Q: What chemical problem does this site pose for a nanobody?

A: The target, a response regulatory domain-containing protein from Aquitalea, offers helices and loops where greasy side chains sit among charged ones. A binder has to cover the greasy parts without leaving polar groups stranded away from water. Every structure and outcome discussed here is a computer prediction, with no measurement behind it.

Q: The target sequence is: MNESKILLVEDDAVSAMLMKKRLGATATVLHCATPQEFMQTATDYDPDIILMDIELGADMTGFNLVEWYRQQHGTAQIIFISSYDTAEVLSRIYACGGNDYILKPPRLDVLETKILEALEWRVMDALQSGSK

The starting nanobody is: DVQLQESGGGSVQAGGSLTLSCTASGLTYRILAMGWYRQAPGKERELIATIVGRGGIIYKDSVQGRFIITRDNTGDNTKSTVTLQMNRLKPEDTAVYYCNTIQGLSLKDTWGQGTRVTVSS

Predicted structure:
Amino acid sequence: MNESKILLVEDDAVSAMLMKKRLGATATVLHCATPQEFMQTATDYDPDIILMDIELGADMTGFNLVEWYRQQHGTAQIIFISSYDTAEVLSRIYACGGNDYILKPPRLDVLETKILEALEWRVMDALQSGSK
Amino acid sequence: DVQLQESGGGSVQAGGSLTLSCTASGLTYRILAMGWYRQAPGKERELIATIVGRGGIIYKDSVQGRFIITRDNTGDNTKSTVTLQMNRLKPEDTAVYYCNTIQGLSLKDTWGQGTRVTVSS
Repeated sequence: MNESKILLVEDDAVSAMLMKKRLGATATVLHCATPQEFMQTATDYDPDIILMDIELGADMTGFNLVEWYRQQHGTAQIIFISSYDTAEVLSRIYACGGNDYILKPPRLDVLETKILEALEWRVMDALQSGSK
Repeated sequence: DVQLQESGGGSVQAGGSLTLSCTASGLTYRILAMGWYRQAPGKERELIATIVGRGGIIYKDSVQGRFIITRDNTGDNTKSTVTLQMNRLKPEDTAVYYCNTIQGLSLKDTWGQGTRVTVSS
């Protein structure tokens, strides 16, 4: 009935446009270019999936946004988009409340697989919790 | 786009068995969840059994151990079949049973037309 709702947090307009085009055939994609847009939007939009770029401009604010979102009791599955998969980066991804990551540049087939796995967890969790 | 073909159902006496079958076709993405709900007159539709992802199975408590859901994917991602074996049926199992699918990224629910199951005393 309803399409899955994806919130894409990405400061580069070209990358965001390409990602929306690739995913928009099968999911609703809302784009936030700034941390402020994310904080104003995330709760009311109530996404199933957040695609969070770690690098949002001059600092690494993706981790802080996810920490804030979880403090707001946000339950979306969060897939980070990362340039690196070093132990330090991975540790921060999961410590802040992220669920998975994909390396840049994201391959569509890998991204779709990760989104499907995340949606599986959400559906399983919702059905086990009873009526939603 | 997604089409559901339901079969099975009918009337049996308490203690009997029935098998329901549902085949989804026209799939663009993998089935994320597929299973059965039921609705008795005057009641809300309730989840009975579903298979999530590659193997998570959820049963309503009252059918656990009596109902068995299985899925047969033919290796063709455009088609999927689930079967609900209903054993030791009770009059309280009387309802219309609906096949339901959730297709991957779309999260779109597709519902079957419903299959009546009547369990008499």

How do we read the positions, and where does this nanobody sit?

A: Numbering runs sequentially along each chain, with no antibody scheme. The starting design has no reliably predicted placement on the target. It is the initial baseline, and each design makes one replacement in the baseline of the moment.

Q: What is the expected affinity change for Leu32 to Arg, in the nanobody's CDR1?

A: A predicted decrease. A compact greasy side chain becomes long and positively charged, but neither version docks convincingly, so no contact explains the loss. Leu32 stays.

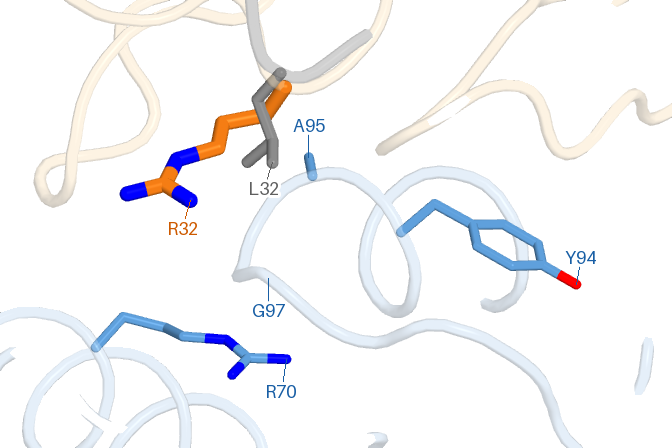
Leu32 to Arg near target Arg70, Tyr94, Ala95 and Gly97, with the old binder laid onto the new pose; close-ups show the old side chain in gray, the new in orange and target residues in blue. These views use one predicted model apiece and draw its polar contacts as dashes; some don't hold up in repeat predictions, and the text doesn't count them.

Q: If Gly53 in CDR2 became Val, would the nanobody lose grip?

A: Yes, its grip is predicted to loosen. Placement is uncertain before and after. Valine may restrict a backbone that glycine leaves flexible, though that is only an inference. Gly53 stays.

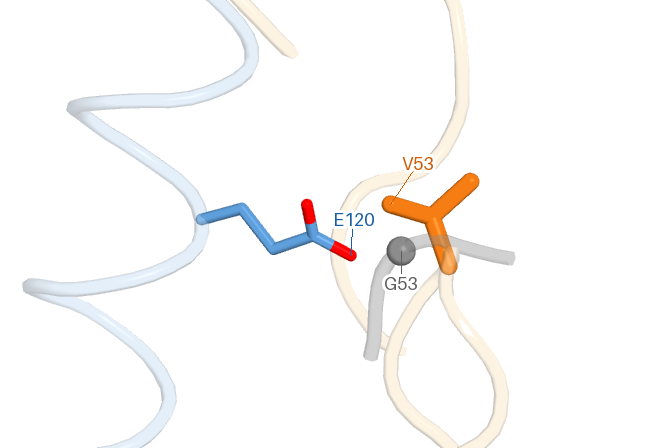
Gly53 to Val, with target Glu120.

Q: What is the predicted effect on binding of Leu107 to Ser, in CDR3?

A: Negative. A large nonpolar side chain gives way to a small polar one, with no dependable pose on either side to show what is lost. The baseline holds.

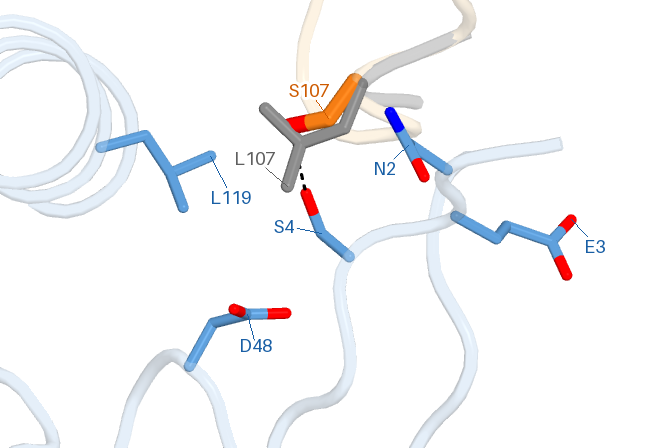
Leu107 to Ser, with target Asn2, Glu3, Ser4, Asp48 and Leu119.

Q: Estimate whether Leu107 to Gly improves, impairs or maintains binding.

A: It likely impairs it, by the prediction. The pose remains unresolved. Serine and glycine both remove leucine's greasy bulk, which suggests that this bulk is useful. Leu107 stays.

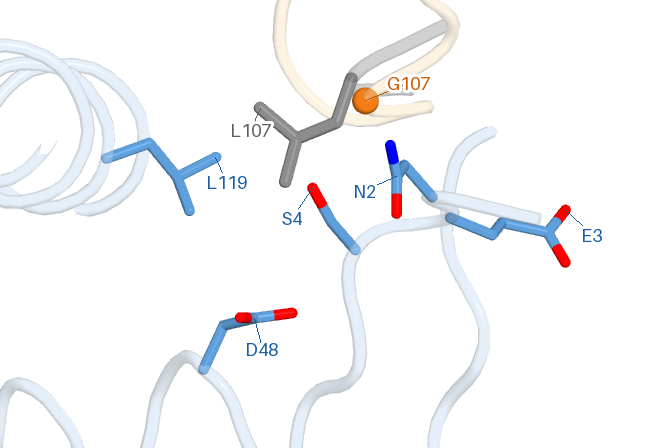
Leu107 to Gly, with target Asn2, Glu3, Ser4, Asp48 and Leu119.

Q: What affinity change is expected for Ala33 to Trp, in CDR1?

A: A predicted decrease. Swapping a methyl group for a double ring adds plenty of surface, but the nanobody still finds no settled position, and the cause of the drop is unclear. Ala33 stays.

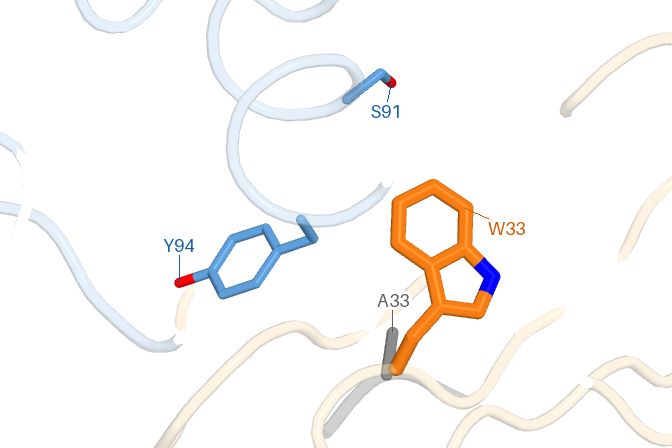
Ala33 to Trp near target Ser91 and Tyr94, with the old binder laid onto the new pose.

Q: Would Ser106 to Ala, in CDR3, loosen the grip?

A: No, the grip is predicted to tighten. A credible pose now appears, in which Ala106 makes a backbone-to-backbone hydrogen bond with target Thr26. Serine has the same backbone groups, so the benefit is presumably indirect: losing the hydroxyl may let the loop settle against the target. This design becomes the baseline.

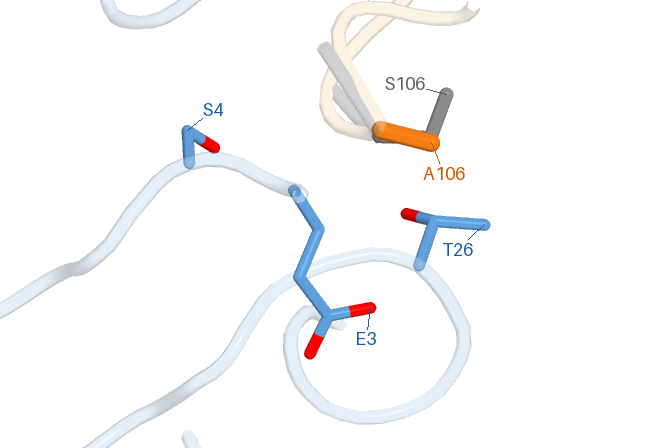
Ser106 to Ala, with target Glu3, Ser4 and Thr26.

Q: What does Gly56 to Asn, in CDR2, do to predicted binding?

A: Negative. Gly56 only grazes target Met124, while Asn56 packs against it. Elsewhere, though, the nanobody's Leu105 loses its packing on target Glu112. The local gain may come at the price of a shifted fit across the interface. Gly56 stays.

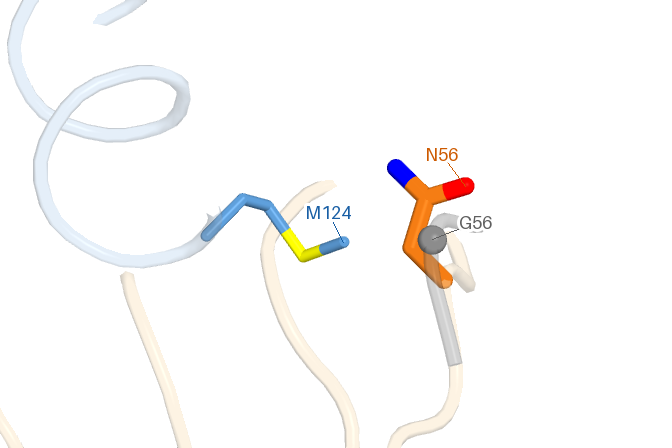
Gly56 to Asn, with target Met124.

Q: Does Thr28 to Ile, in CDR1, improve, impair or maintain binding?

A: It likely improves it, according to the model. Neither residue keeps steady contact with the target, so the contacts do not explain the gain. An effect on the loop's own shape is possible. Ile28 joins Ala106 in the baseline.

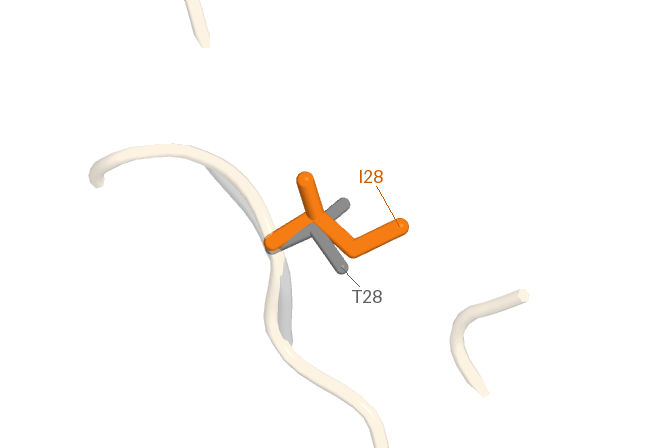
Thr28 to Ile, with no target residue near enough to draw.

Q: What is the expected affinity change for Ala106 back to Ser?

A: A large predicted decrease. The backbone hydrogen bond to target Thr26 disappears, and Ser106 merely brushes Asn2, Glu3, Ser4 and Thr26. The nanobody's Leu32 also stops packing on target Leu116. Alanine is thus favored over serine with or without Ile28, and it stays.

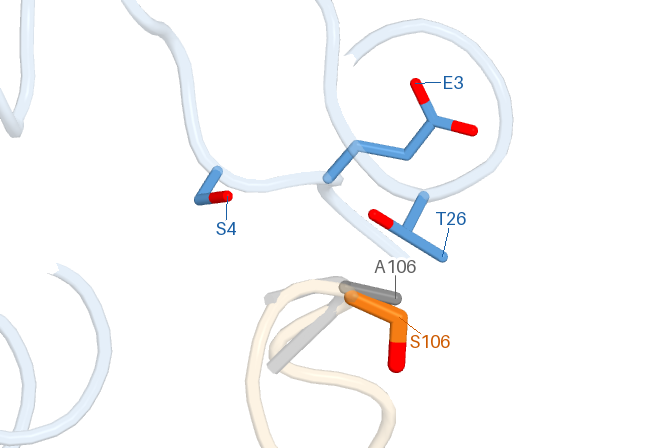
Ala106 to Ser, with target Glu3, Ser4 and Thr26.

Q: If Arg30 in CDR1 became Ile, would the nanobody lose grip?

A: Yes, the predicted grip loosens sharply. Arg30 packs on target Leu116 and forms a salt bridge with Glu120, and with isoleucine no reliable pose remains. Arginine seems suited to this mixed patch because it offers both a hydrocarbon stem and a charged tip. Isoleucine is shorter and uncharged. Arg30 stays.

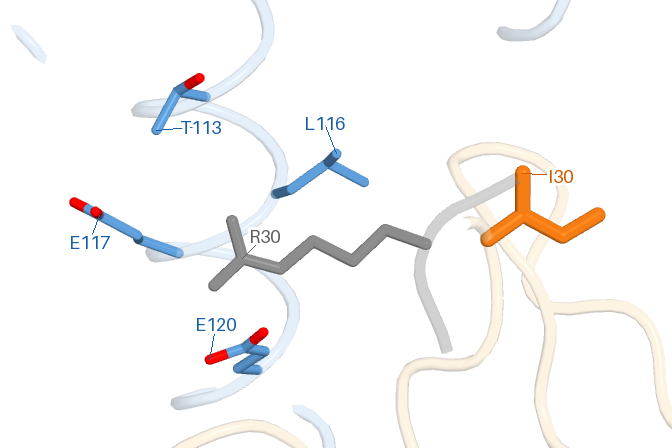
Arg30 to Ile, with target Thr113, Leu116, Glu117 and Glu120.

Q: What is the predicted effect on binding of Ile31 to Tyr, also in CDR1?

A: Strongly negative. Ile31 makes only glancing contact with target Glu120, yet with tyrosine the placement becomes uncertain. So light a contact hardly explains so large a loss. The baseline is unchanged.

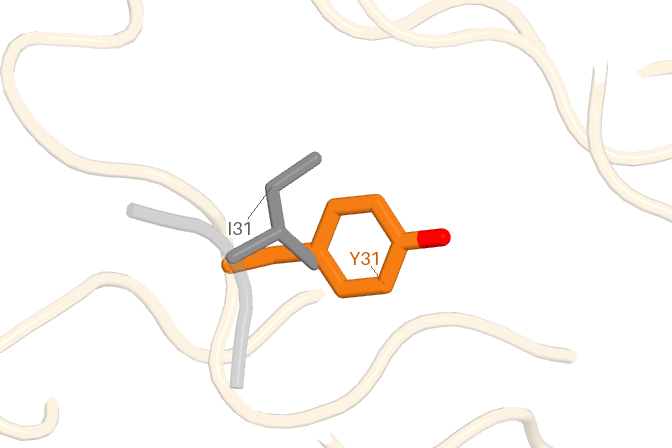
Ile31 to Tyr, with no target residue near enough to draw.

Q: Estimate what Ile31 to Asp does to binding.

A: It likely impairs it greatly, and the predicted pose again dissolves. Repulsion from target Glu120 could contribute, but would not account for tyrosine. A reading that fits both is that isoleucine's branched, nonpolar shape supports the loop, positioning its neighbors Arg30 and Leu32. Ile31 stays.

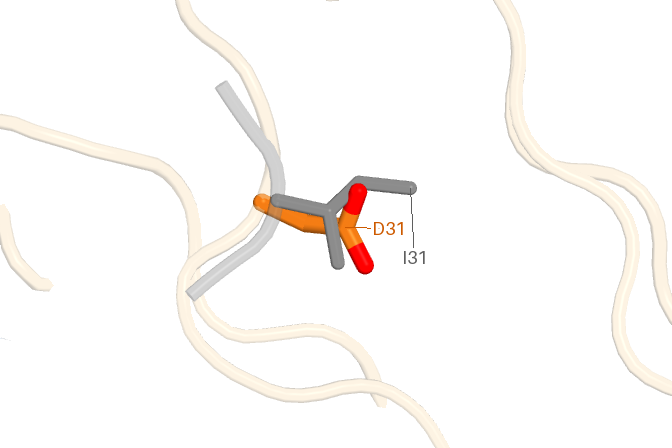
Ile31 to Asp, with no target residue in drawing range.

Q: What affinity change is expected for Leu105 to Asp, in CDR3?

A: A large predicted decrease. Leu105 makes two hydrogen bonds from its backbone to target Ser4, one of them to the serine's backbone, and packs on Thr26, Ile115 and Leu116. With aspartate there is no trustworthy pose. Burying a charge against this largely nonpolar patch is probably too costly. Leu105 stays.

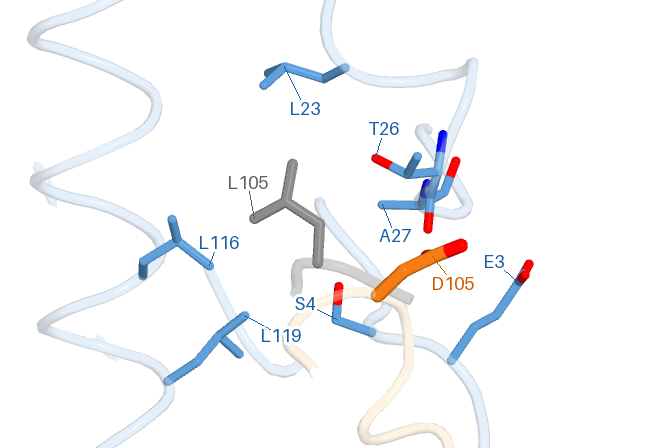
Leu105 to Asp, with the variant laid onto the earlier pose beside target Glu3, Ser4, Leu23, Thr26, Ala27, Leu116 and Leu119.

Q: Would Ala33 to Val cost the nanobody its grip?

A: Yes, the modelled grip loosens greatly. Ala33 lightly touches target Val123 and Leu127. Valine might seem a match for these greasy neighbors, but the nanobody no longer docks with confidence. Since tryptophan also fares worse on the starting baseline, this position may have little room to spare. Ala33 stays.

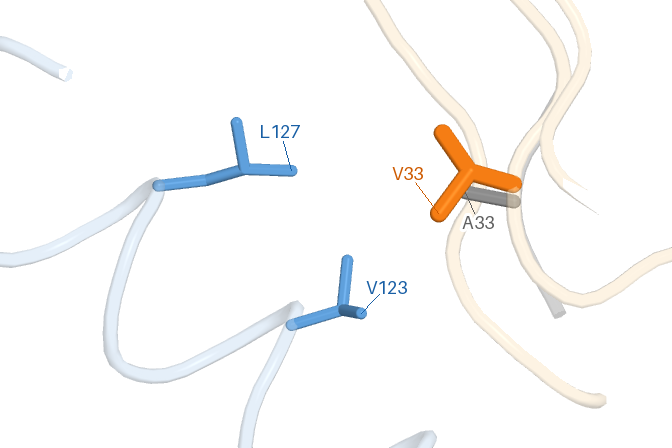
Ala33 to Val, with target Val123 and Leu127.

Q: What is the predicted effect on binding of Gly104 to Asn, in CDR3?

A: Strongly negative. Gly104 just skims target Leu116 and Leu119, and asparagine leaves the placement unresolved. A polar amide may crowd those leucines, or the loop may need a bend that glycine makes easily. Gly104 stays.

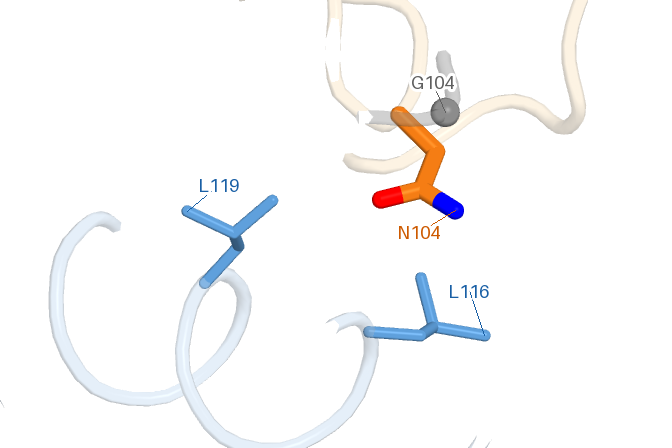
Gly104 to Asn, with target Leu116 and Leu119.

Q: Estimate whether Leu105 to Tyr improves, impairs or maintains binding.

A: It likely impairs it, though the predicted pose survives. Tyr105 keeps both hydrogen bonds to target Ser4 and the packing on Thr26, Ile115 and Leu116, and also reaches Glu112. However, the nanobody's Ile102 comes off target Met1, and Ala106 loses its bond to Thr26. The ring appears to suit the greasy patch while displacing the loop around it. Leu105 stays.

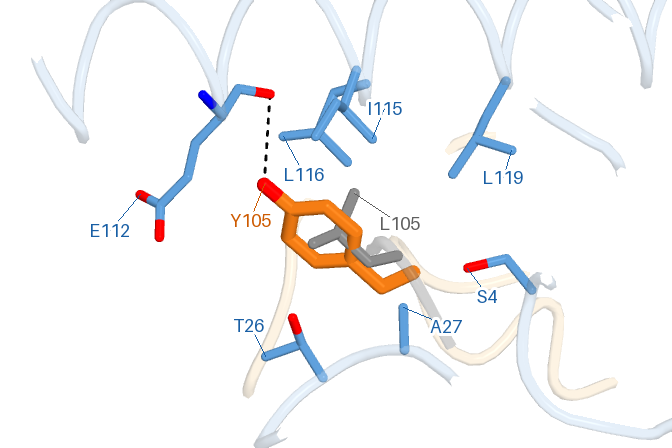
Leu105 to Tyr, with target Ser4, Thr26, Ala27, Glu112, Ile115, Leu116 and Leu119.

Q: What is the expected affinity change for Arg54 to Asn, in CDR2?

A: A large predicted increase. Arg54 has no lasting contact with the target, despite the acidic residues on that helix. Asn54 packs on target Glu120 and Trp121, and its backbone hydrogen-bonds to Glu120. The shorter side chain, which is comfortable in tight turns, may let CDR2 lie closer to the helix. Asn54 enters the baseline.

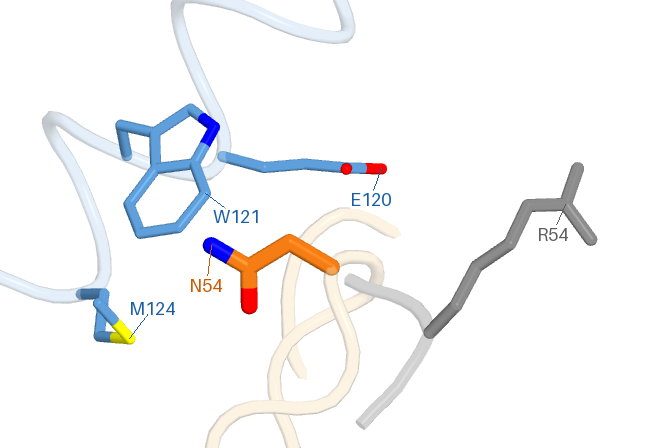
Arg54 to Asn near target Glu120, Trp121 and Met124, with the old binder laid onto the new pose.

Q: If Leu105 became Lys, would the nanobody lose grip?

A: Yes, the predicted grip loosens drastically. In this baseline, Leu105 bonds to target Ser4 and packs on Thr26, Glu112, Ile115 and Leu116. Lysine could in principle pair with Glu112, but no dependable pose remains. Both charges lose the pose while tyrosine keeps it, suggesting that nonpolar packing matters most here. Leu105 stays.

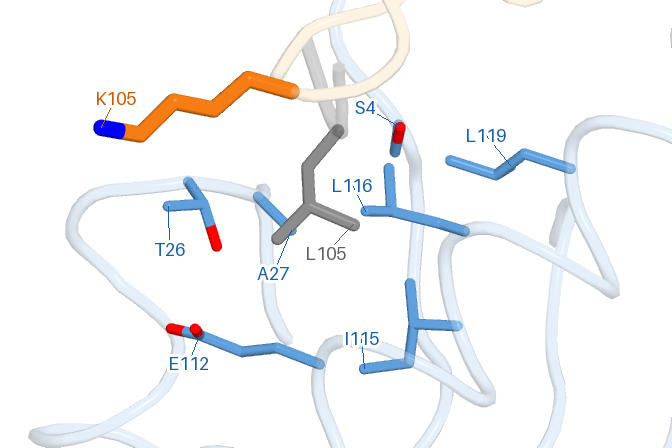
Leu105 to Lys, with target Ser4, Thr26, Ala27, Glu112, Ile115, Leu116 and Leu119.

Q: Which design comes out best overall?

A: The one carrying Thr28 to Ile, Arg54 to Asn and Ser106 to Ala. It is predicted to bind far better than the start, with a confidently modelled interface. Its sequence is: DVQLQESGGGSVQAGGSLTLSCTASGLIYRILAMGWYRQAPGKERELIATIVGNGGIIYKDSVQGRFIITRDNTGDNTKSTVTLQMNRLKPEDTAVYYCNTIQGLALKDTWGQGTRVTVSS

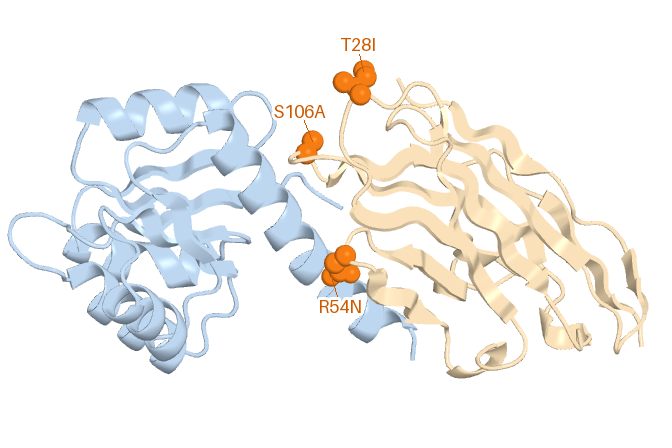
The final complex, with the target in pale blue, the binder in pale orange and side chains that differ from the start as orange spheres.

Q: What does this target want from a binder?

A: The predictions favor a CDR3 that lies against the target's N-terminus and the loop at Thr26. Leucine at 105 packs on target Ile115 and Leu116 while its backbone bonds to Ser4. A small alanine at 106 goes with the backbone bond to Thr26, and a bulky leucine at 107 covers target Met1 through Ser4. The nanobody's Ile102 packs on target Met1, and its Asp109 bonds to that residue's backbone.

Along the target's C-terminal helix, they favor nonpolar packing together with polar partners for Glu120. The nanobody's Arg30 supplies the salt bridge, Asn54 a backbone hydrogen bond, and Leu32 packing on target Leu116 and Glu120. Farther along, the nanobody's Val52, Ile58 and framework Leu47 together cover target Met124 and Leu127, and its Lys60 bonds to the backbone of target Lys132. Those four positions, like 102 and 109, are not varied here, so their preferences are untested.

Isoleucine is favored at nanobody positions 28 and 31, despite little or no contact. The predictions argue against a charge or an aromatic ring at 105, a charge at 32, serine at 106, shrinking Leu107, removing Arg30, and enlarging Ala33, Gly53, Gly56 or Gly104. They also caution that an added contact can come with losses elsewhere in the interface.